Q: The target is a ferritin-like domain-containing protein from Rubellimicrobium.

Target sequence: MKTLQDAFEHGLKDIYYAENALLKAMPQMAQKAESQELRAAIEQHQQETQQQVQMLEQVFRQMGKEAKGERCDGVEGLIAENQKVMSEAQAPALDAVILAGAQANEHYEITRYGTLIAWAKELGMQEAEQTLTQILQQEKQTDEKLTRIAESMVNQRAQSAA

Starting minibinder: SSSAAAQQRAIARRFGRGSIAFALFTQFAIIANALMASGPDMTEADYRLVRSLYERQVERFRDDPEIRRAYDELRAEFDRSWRERQQ

Predicted starting complex, target first:
């Protein structure tokens, strides 16, 4: 039986694991991207994700806990599926596949951070709440950027057909 | 597509937006929609990619008819788009 504090700590370990796993997957995604705009977006987010790992480590320190992840088979499954789809795709579909994987990751993270923020607020953990909110805003900005790239790809293909 | 959005909402209501089920369907929806939007440029390789992904996900979720229906509906929409482009 777990308290809200236990759930928050478990959720932190899960997202810390997830961020590190996703960070390791990003170089291949960037390398395979053919669109320079998509590649630049992934590379920028890779740098942001490294900062987010450090920010999570600050949250662990604020709790007096060692920053440590717990393996999440679900996130591993998402990463493995994206890698398999990328290995099956060829241009011009490859960029769509890479973008889809990146956006799926962002949607997963946005929801997980939203839950953690709500729990931090309920627990009265003001510094953790603020730190996690900053991370959430970066994830939302990345999702918005990826959406704009997706729309640009669709519009460019439609206009080229003329 | 409106079908993909409706199915994403259904999965989110049942499993939560933070679930792997939602993330995997979101990936499928984005790929399928992008390829359908490519118009006459959609290739047979694109079709096979979507079918391969569909088959893996319905196998993964074979015990959940709601998730299966979501994949089936979007796949049917994609198949119609593919058939129309062959003409």
């Amino acid at each position: 039986m777990k308290t809200l504090q236990d759930a928050f700590e478990h959720g932190l370990k899960d997202i810390y694991y997830a961020e590190n796993a996703l960070l390791k997957a990003m170089p291949q995604m960037a390398q395979k991207a053919e669109s320079q705009e998509l590649r630049a977006a992934i590379e920028q987010h890779q740098q942001e994700t490294q900062q987010q790992v450090q920010m999570l480590e600050q949250v662990f320190r604020q709790m007096g806990k060692e920053a440590k992840g717990e393996r999440c088979d679900g996130v591993e499954g998402l990463i493995a599926e994206n890698q398999k789809v990328m290995s099956e795709a060829q241009a011009p579909a490859l960029d769509a596949v890479i973008l889809a994987g990146a956006q799926a990751n962002e949607h997963y993270e946005i929801t997980r951070y939203g839950t953690l923020i709500a729990w931090a607020k309920e627990l009265g953990m003001q510094e953790a709440e603020q730190t996690l909110t900053q991370i959430l805003q970066q994830e939302k900005q990345t999702d918005e950027k990826l959406t704009r790239i997706a729309e640009s790809m669709v519009n460019q293909r439609a206009q080229s057909a003329a | 597509s409106s079908s993909a959005a409706a199915q994403q909402r259904a999965i989110a209501r049942r499993f939560g937006r933070g679930s792997i089920a939602f993330a995997l369907f979101t990936q499928f929806a984005i790929i399928a929609n992008a390829l359908m939007a490519s118009g006459p440029d959609m290739t047979e390789a694109d079709y096979r990619l979507v079918r391969s992904l569909y088959e893996r996900q319905v196998e993964r979720f074979r015990d959940d008819p709601e998730i299966r229906r979501a994949y089936d509906e979007l796949r049917a929409e994609f198949d119609r788009s593919w058939r129309e482009r062959q003409q």

A: All structures and binding outcomes here are predictions from a modelled interface, not measurements.

Q: The first trial is I20M+L35E. What happens?

A: Predicted binding is reduced. In the starting binder, both positions lie on helix 2, with Ile20 against the target's Gly74 and Tyr108, and Leu35 against its Ala93. The variant cannot be placed reliably, so its contacts are unknown. A charged glutamate may suit the nonpolar Ala93 poorly, but the loss cannot be assigned to either edit alone. The starting design remains the current lead.

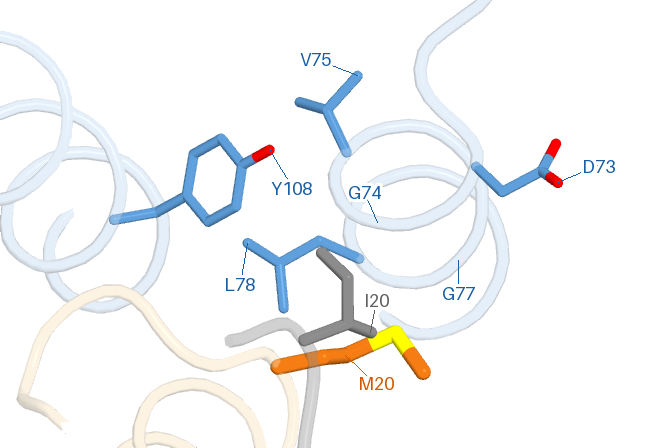
I20M near target Gly74 and Tyr108, with the old side chain gray, the new one orange and target residues blue. In every panel, a dashed line is a polar contact in that particular model; the text follows the consensus of the predictions, so the two can differ.

Q: What does R56E do?

A: It is strongly disfavored by the calculation. Arg56, on binder helix 3, forms salt bridges with target Glu81 and Glu88, while lying against the similarly charged Lys84. No dependable binding arrangement emerges with glutamate. Reversing the charge probably turns attraction to those acidic residues into repulsion.

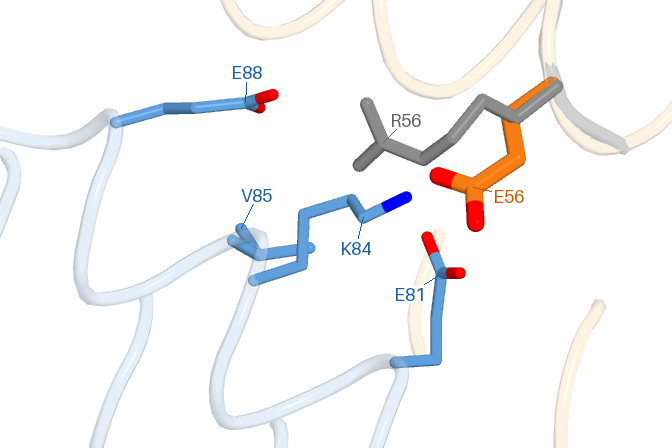
R56E overlaid on the earlier design's pose, beside target Glu81, Lys84 and Glu88.

Q: And R56A, at the same position?

A: This edit is expected to reduce affinity, though less severely. Alanine forms no salt bridges and only grazes target Glu81, and binder Leu49 also loses its contact with target Glu88. This suggests that removing the positive charge is costly even without adding a negative one.

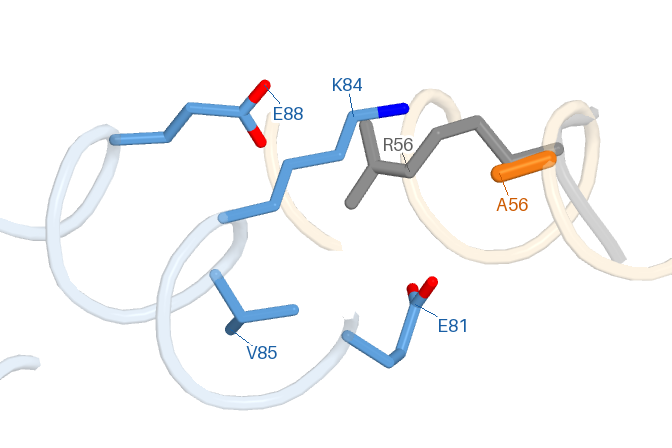
R56A with target Glu81, Lys84, Val85 and Glu88.

Q: How does A37S fare?

A: The modelled interface deteriorates sharply. Ala37, on binder helix 2, rests against target Val154, whereas the serine variant has no trustworthy placement. Serine adds only a hydroxyl, but burying that group against a hydrophobic side chain could cost it hydrogen bonds to water with nothing in return.

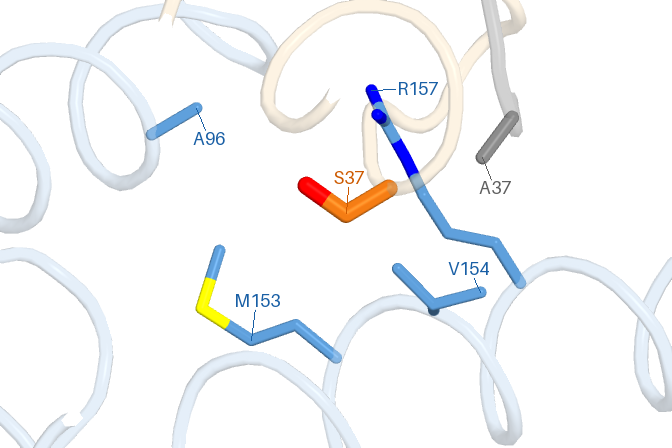
A37S superimposed on the earlier design's pose, near target Ala96, Met153 and Val154.

Q: What about L49N?

A: It is predicted to impair binding greatly. Leu49, on binder helix 3, lies against target Glu88 and Ala89. Where the variant would sit is uncertain, but the polar amide of asparagine is probably a poor substitute for leucine's nonpolar surface. None of the edits so far is kept.

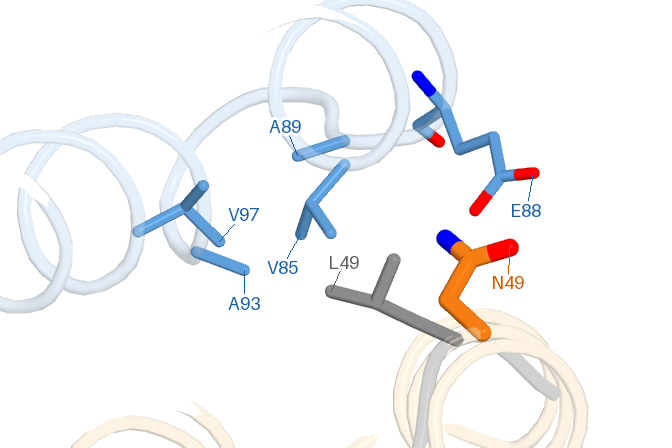
L49N overlaid on the earlier design's pose, with target Val85, Glu88 and Ala89.

Q: What comes of T26R?

A: Predicted binding is improved. Thr26, on binder helix 2, hardly reaches target His107, while arginine lies against it and forms a hydrogen bond with it. Binder Leu53 also gains contact with target Val85. The longer side chain seems to span a gap that threonine cannot, and this variant becomes the current lead.

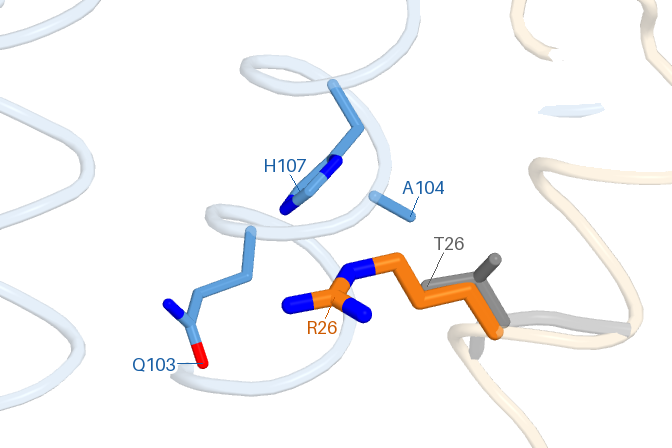
T26R beside target Gln103, Ala104 and His107.

Q: On that background, what does R56L do?

A: The calculation strongly disfavors it. In the current lead, binder Arg56 touches target Lys84 and pairs with Glu81 and Glu88. Leucine offers bulk without charge, and the variant gives no reliable complex. Since glutamate, alanine and leucine all fall short, the salt bridges are the likely reason arginine suits this position.

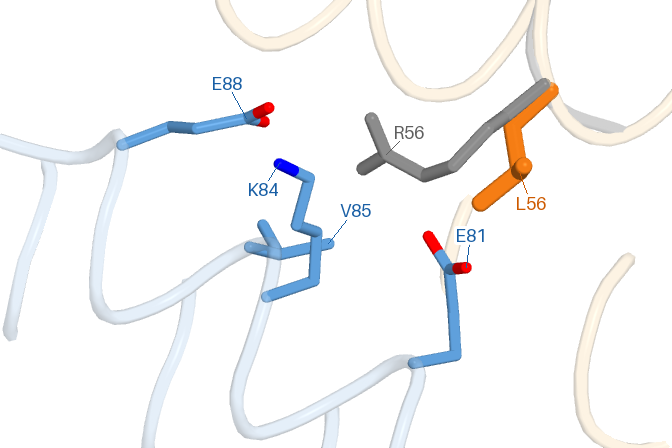
R56L laid over the earlier design's pose, near target Glu81, Lys84 and Glu88.

Q: And R60L?

A: This is expected to reduce affinity substantially. Arg60 sits one turn along binder helix 3 from Arg56 and also forms a salt bridge with target Glu81. The variant's contacts cannot be established, but leucine cannot make that bridge, which plausibly explains the loss. Both arginines stay.

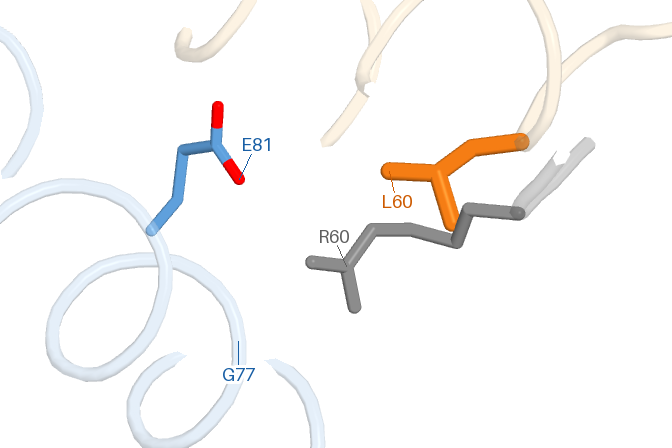
R60L with target Gly77 and Glu81.

Q: How does S38Q turn out?

A: The modelled interface improves. At this position on binder helix 2, serine and glutamine both rest against target Arg157. The longer glutamine may offer it more surface, although the contacts themselves do not explain the gain. The current lead now carries T26R+S38Q.

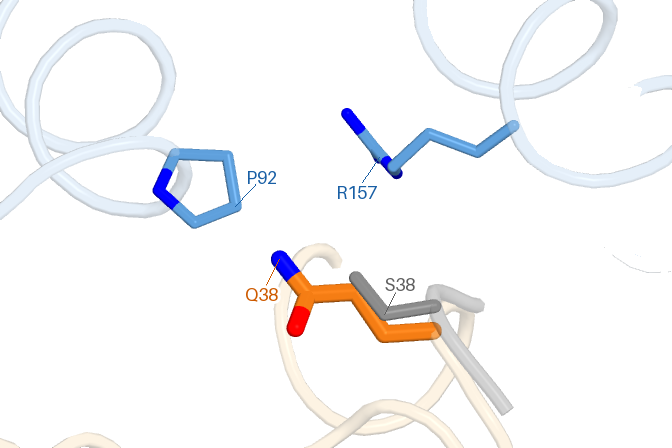
S38Q near target Pro92 and Arg157.

Q: What is the effect of A23P?

A: It is predicted to impair binding. Ala23, on binder helix 2, contacts target Leu78 and Tyr108. Proline keeps both and adds target Ala104, while binder Phe22 picks up target His107. However, binder Ile20 loses target Val75, binder Arg26 loses its hydrogen bond to His107, and binder Arg60 loses its salt bridge to target Glu81. Proline lacks the backbone NH that a helix uses for hydrogen bonding, so it may distort the helix and shift these side chains. Alanine is retained.

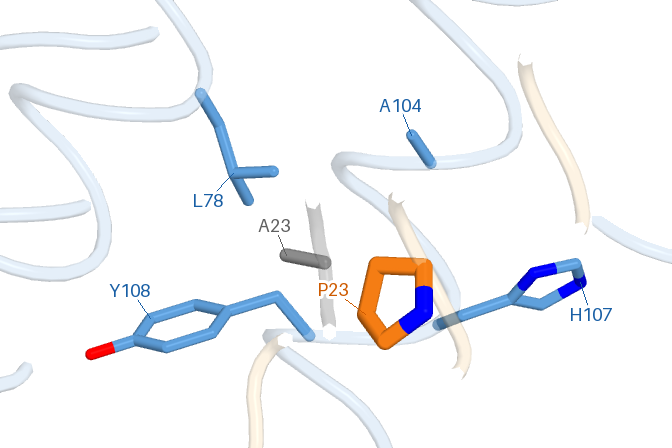
A23P among target Leu78, Ala104, His107 and Tyr108.

Q: What happens with S19Y?

A: Predicted binding is reduced. Ser19, in a binder loop, only brushes target Tyr108. Tyrosine lies against the target's Tyr108, Thr111 and Arg112 and hydrogen-bonds to its Thr115. These added contacts do not account for the result, and they show that touching more of the target need not improve a prediction.

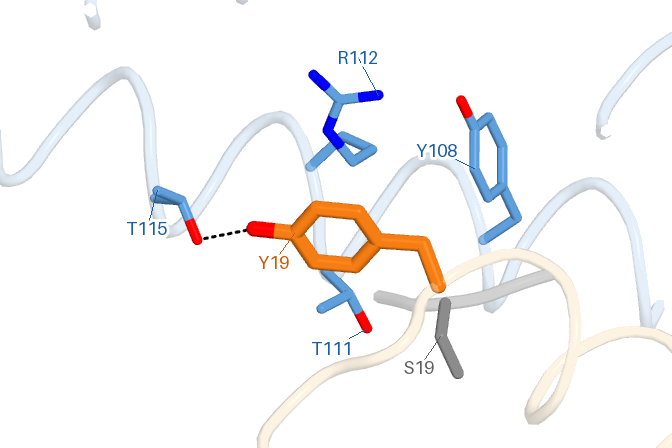
S19Y with target Tyr108, Thr111, Arg112 and Thr115.

Q: How about I30V+D46L?

A: The modelled interface deteriorates markedly. Ile30, on binder helix 2, sits against target Ala100, and Asp46, on binder helix 3, makes only glancing contact with target Ala93. The variant's position on the target is unresolved. Valine might leave a gap by being one carbon smaller, and leucine removes a charge, but this trial cannot separate their effects.

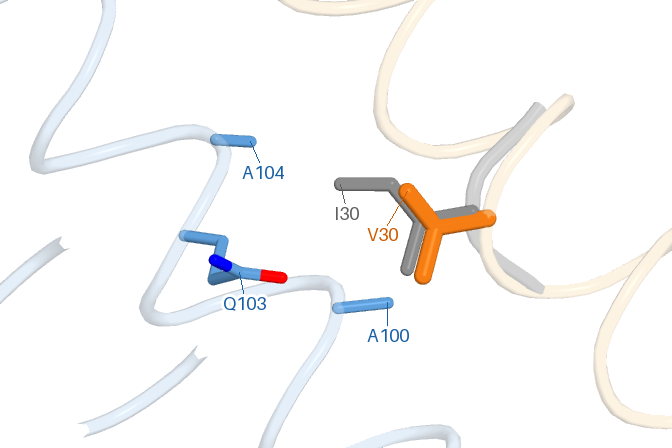
I30V beside target Ala100, Gln103 and Ala104.

Q: Back in the loop, what does S19N do?

A: It is disfavored by the calculation. Serine's faint contact with target Tyr108 gives way to no consistent contact, and binder Arg56 no longer nestles against target Glu81. With both tyrosine and asparagine faring worse, a small residue may better suit the loop's shape. Ser19 stays.

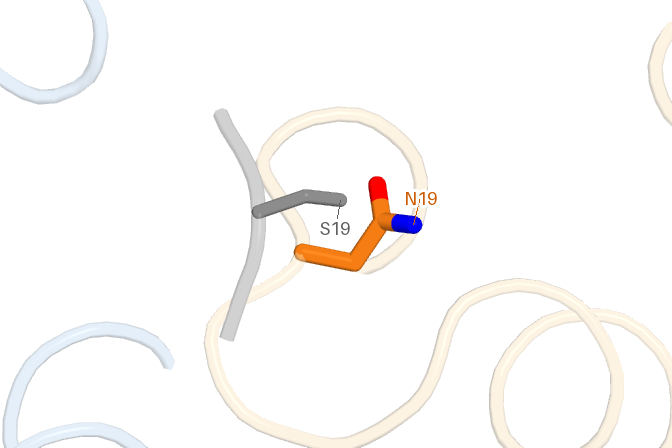
S19N, with no target residue near enough to be drawn.

Q: And L35M+D41G?

A: Predicted binding is essentially unchanged. On binder helix 2, Met35 meets target Ala93 as leucine does, consistent with one hydrophobic side chain standing in for another. Asp41, in a binder loop, scarcely reaches target Ala161, and glycine makes no lasting contact. Binder Arg56 also loses its close fit against target Glu81. Neither edit is carried forward.

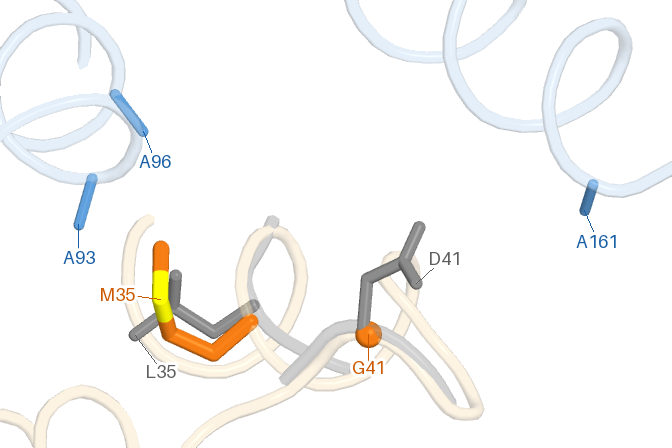
L35M+D41G with target Ala93, Ala96 and Ala161.

Q: What does Q27M+L53I give?

A: The pair is expected to enhance affinity. Gln27, on binder helix 2, hydrogen-bonds to target Asn82. Methionine gives up that bond and fits against the target's Glu81, Asn82, Ala100 and Gly101. On binder helix 3, Leu53 touches target Glu81 and Val85, while isoleucine keeps only Val85. Flexible methionine may fill the space beside the small Ala100 and Gly101, but neither edit is tested alone, so the credit belongs to the pair. Both enter the current lead.

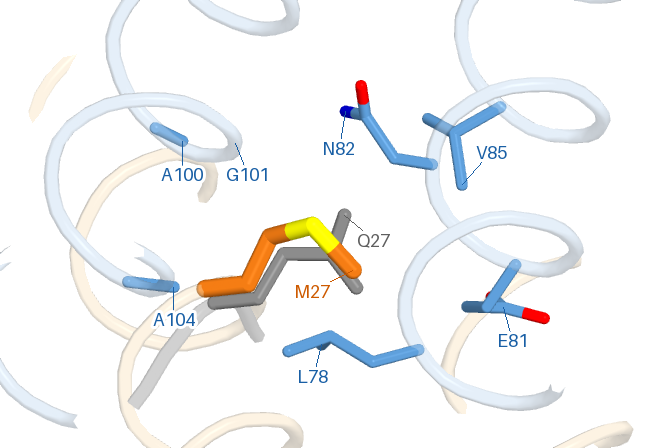
Q27M among target Glu81, Asn82, Ala100 and Gly101.

Q: Which design is best overall?

A: The one carrying T26R+Q27M+S38Q+L53I. Its predicted binding is greatly improved over the start, and its interface is modelled with confidence.

Final sequence: SSSAAAQQRAIARRFGRGSIAFALFRMFAIIANALMAQGPDMTEADYRLVRSIYERQVERFRDDPEIRRAYDELRAEFDRSWRERQQ

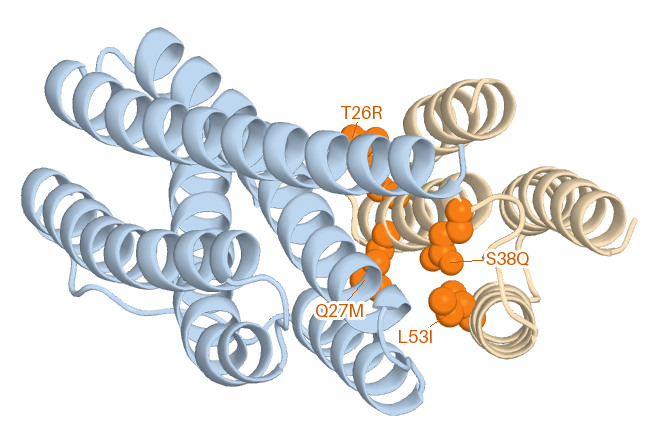
The whole final complex, with the target pale blue, the binder pale orange and side chains that differ from the start as orange spheres.

Q: What does this target want from a binder?

A: The predictions favor a largely nonpolar face on binder helix 2. Ile20, Ala23 and Leu24 cover the target around Gly74, Leu78 and Tyr108. Binder Met27, Ile30 and Ile31 gather around target Ala100, while binder Leu35 and Ala37 meet target Ala93 and Val154, respectively. Long polar side chains are favored alongside this face, with binder Arg26 reaching target His107 and binder Gln38 against target Arg157.

On binder helix 3, the calculation favors positive charge: Arg56 for target Glu81 and Glu88, and Arg60 for Glu81. Binder Ser52 and Gln57 add hydrogen bonds to that acidic patch, and the hydrophobic Leu49 and Ile53 cover target Val85.

The predictions argue against removing either of those helix 3 charges, putting polar groups at binder positions 37 and 49, placing proline at 23, or enlarging Ser19.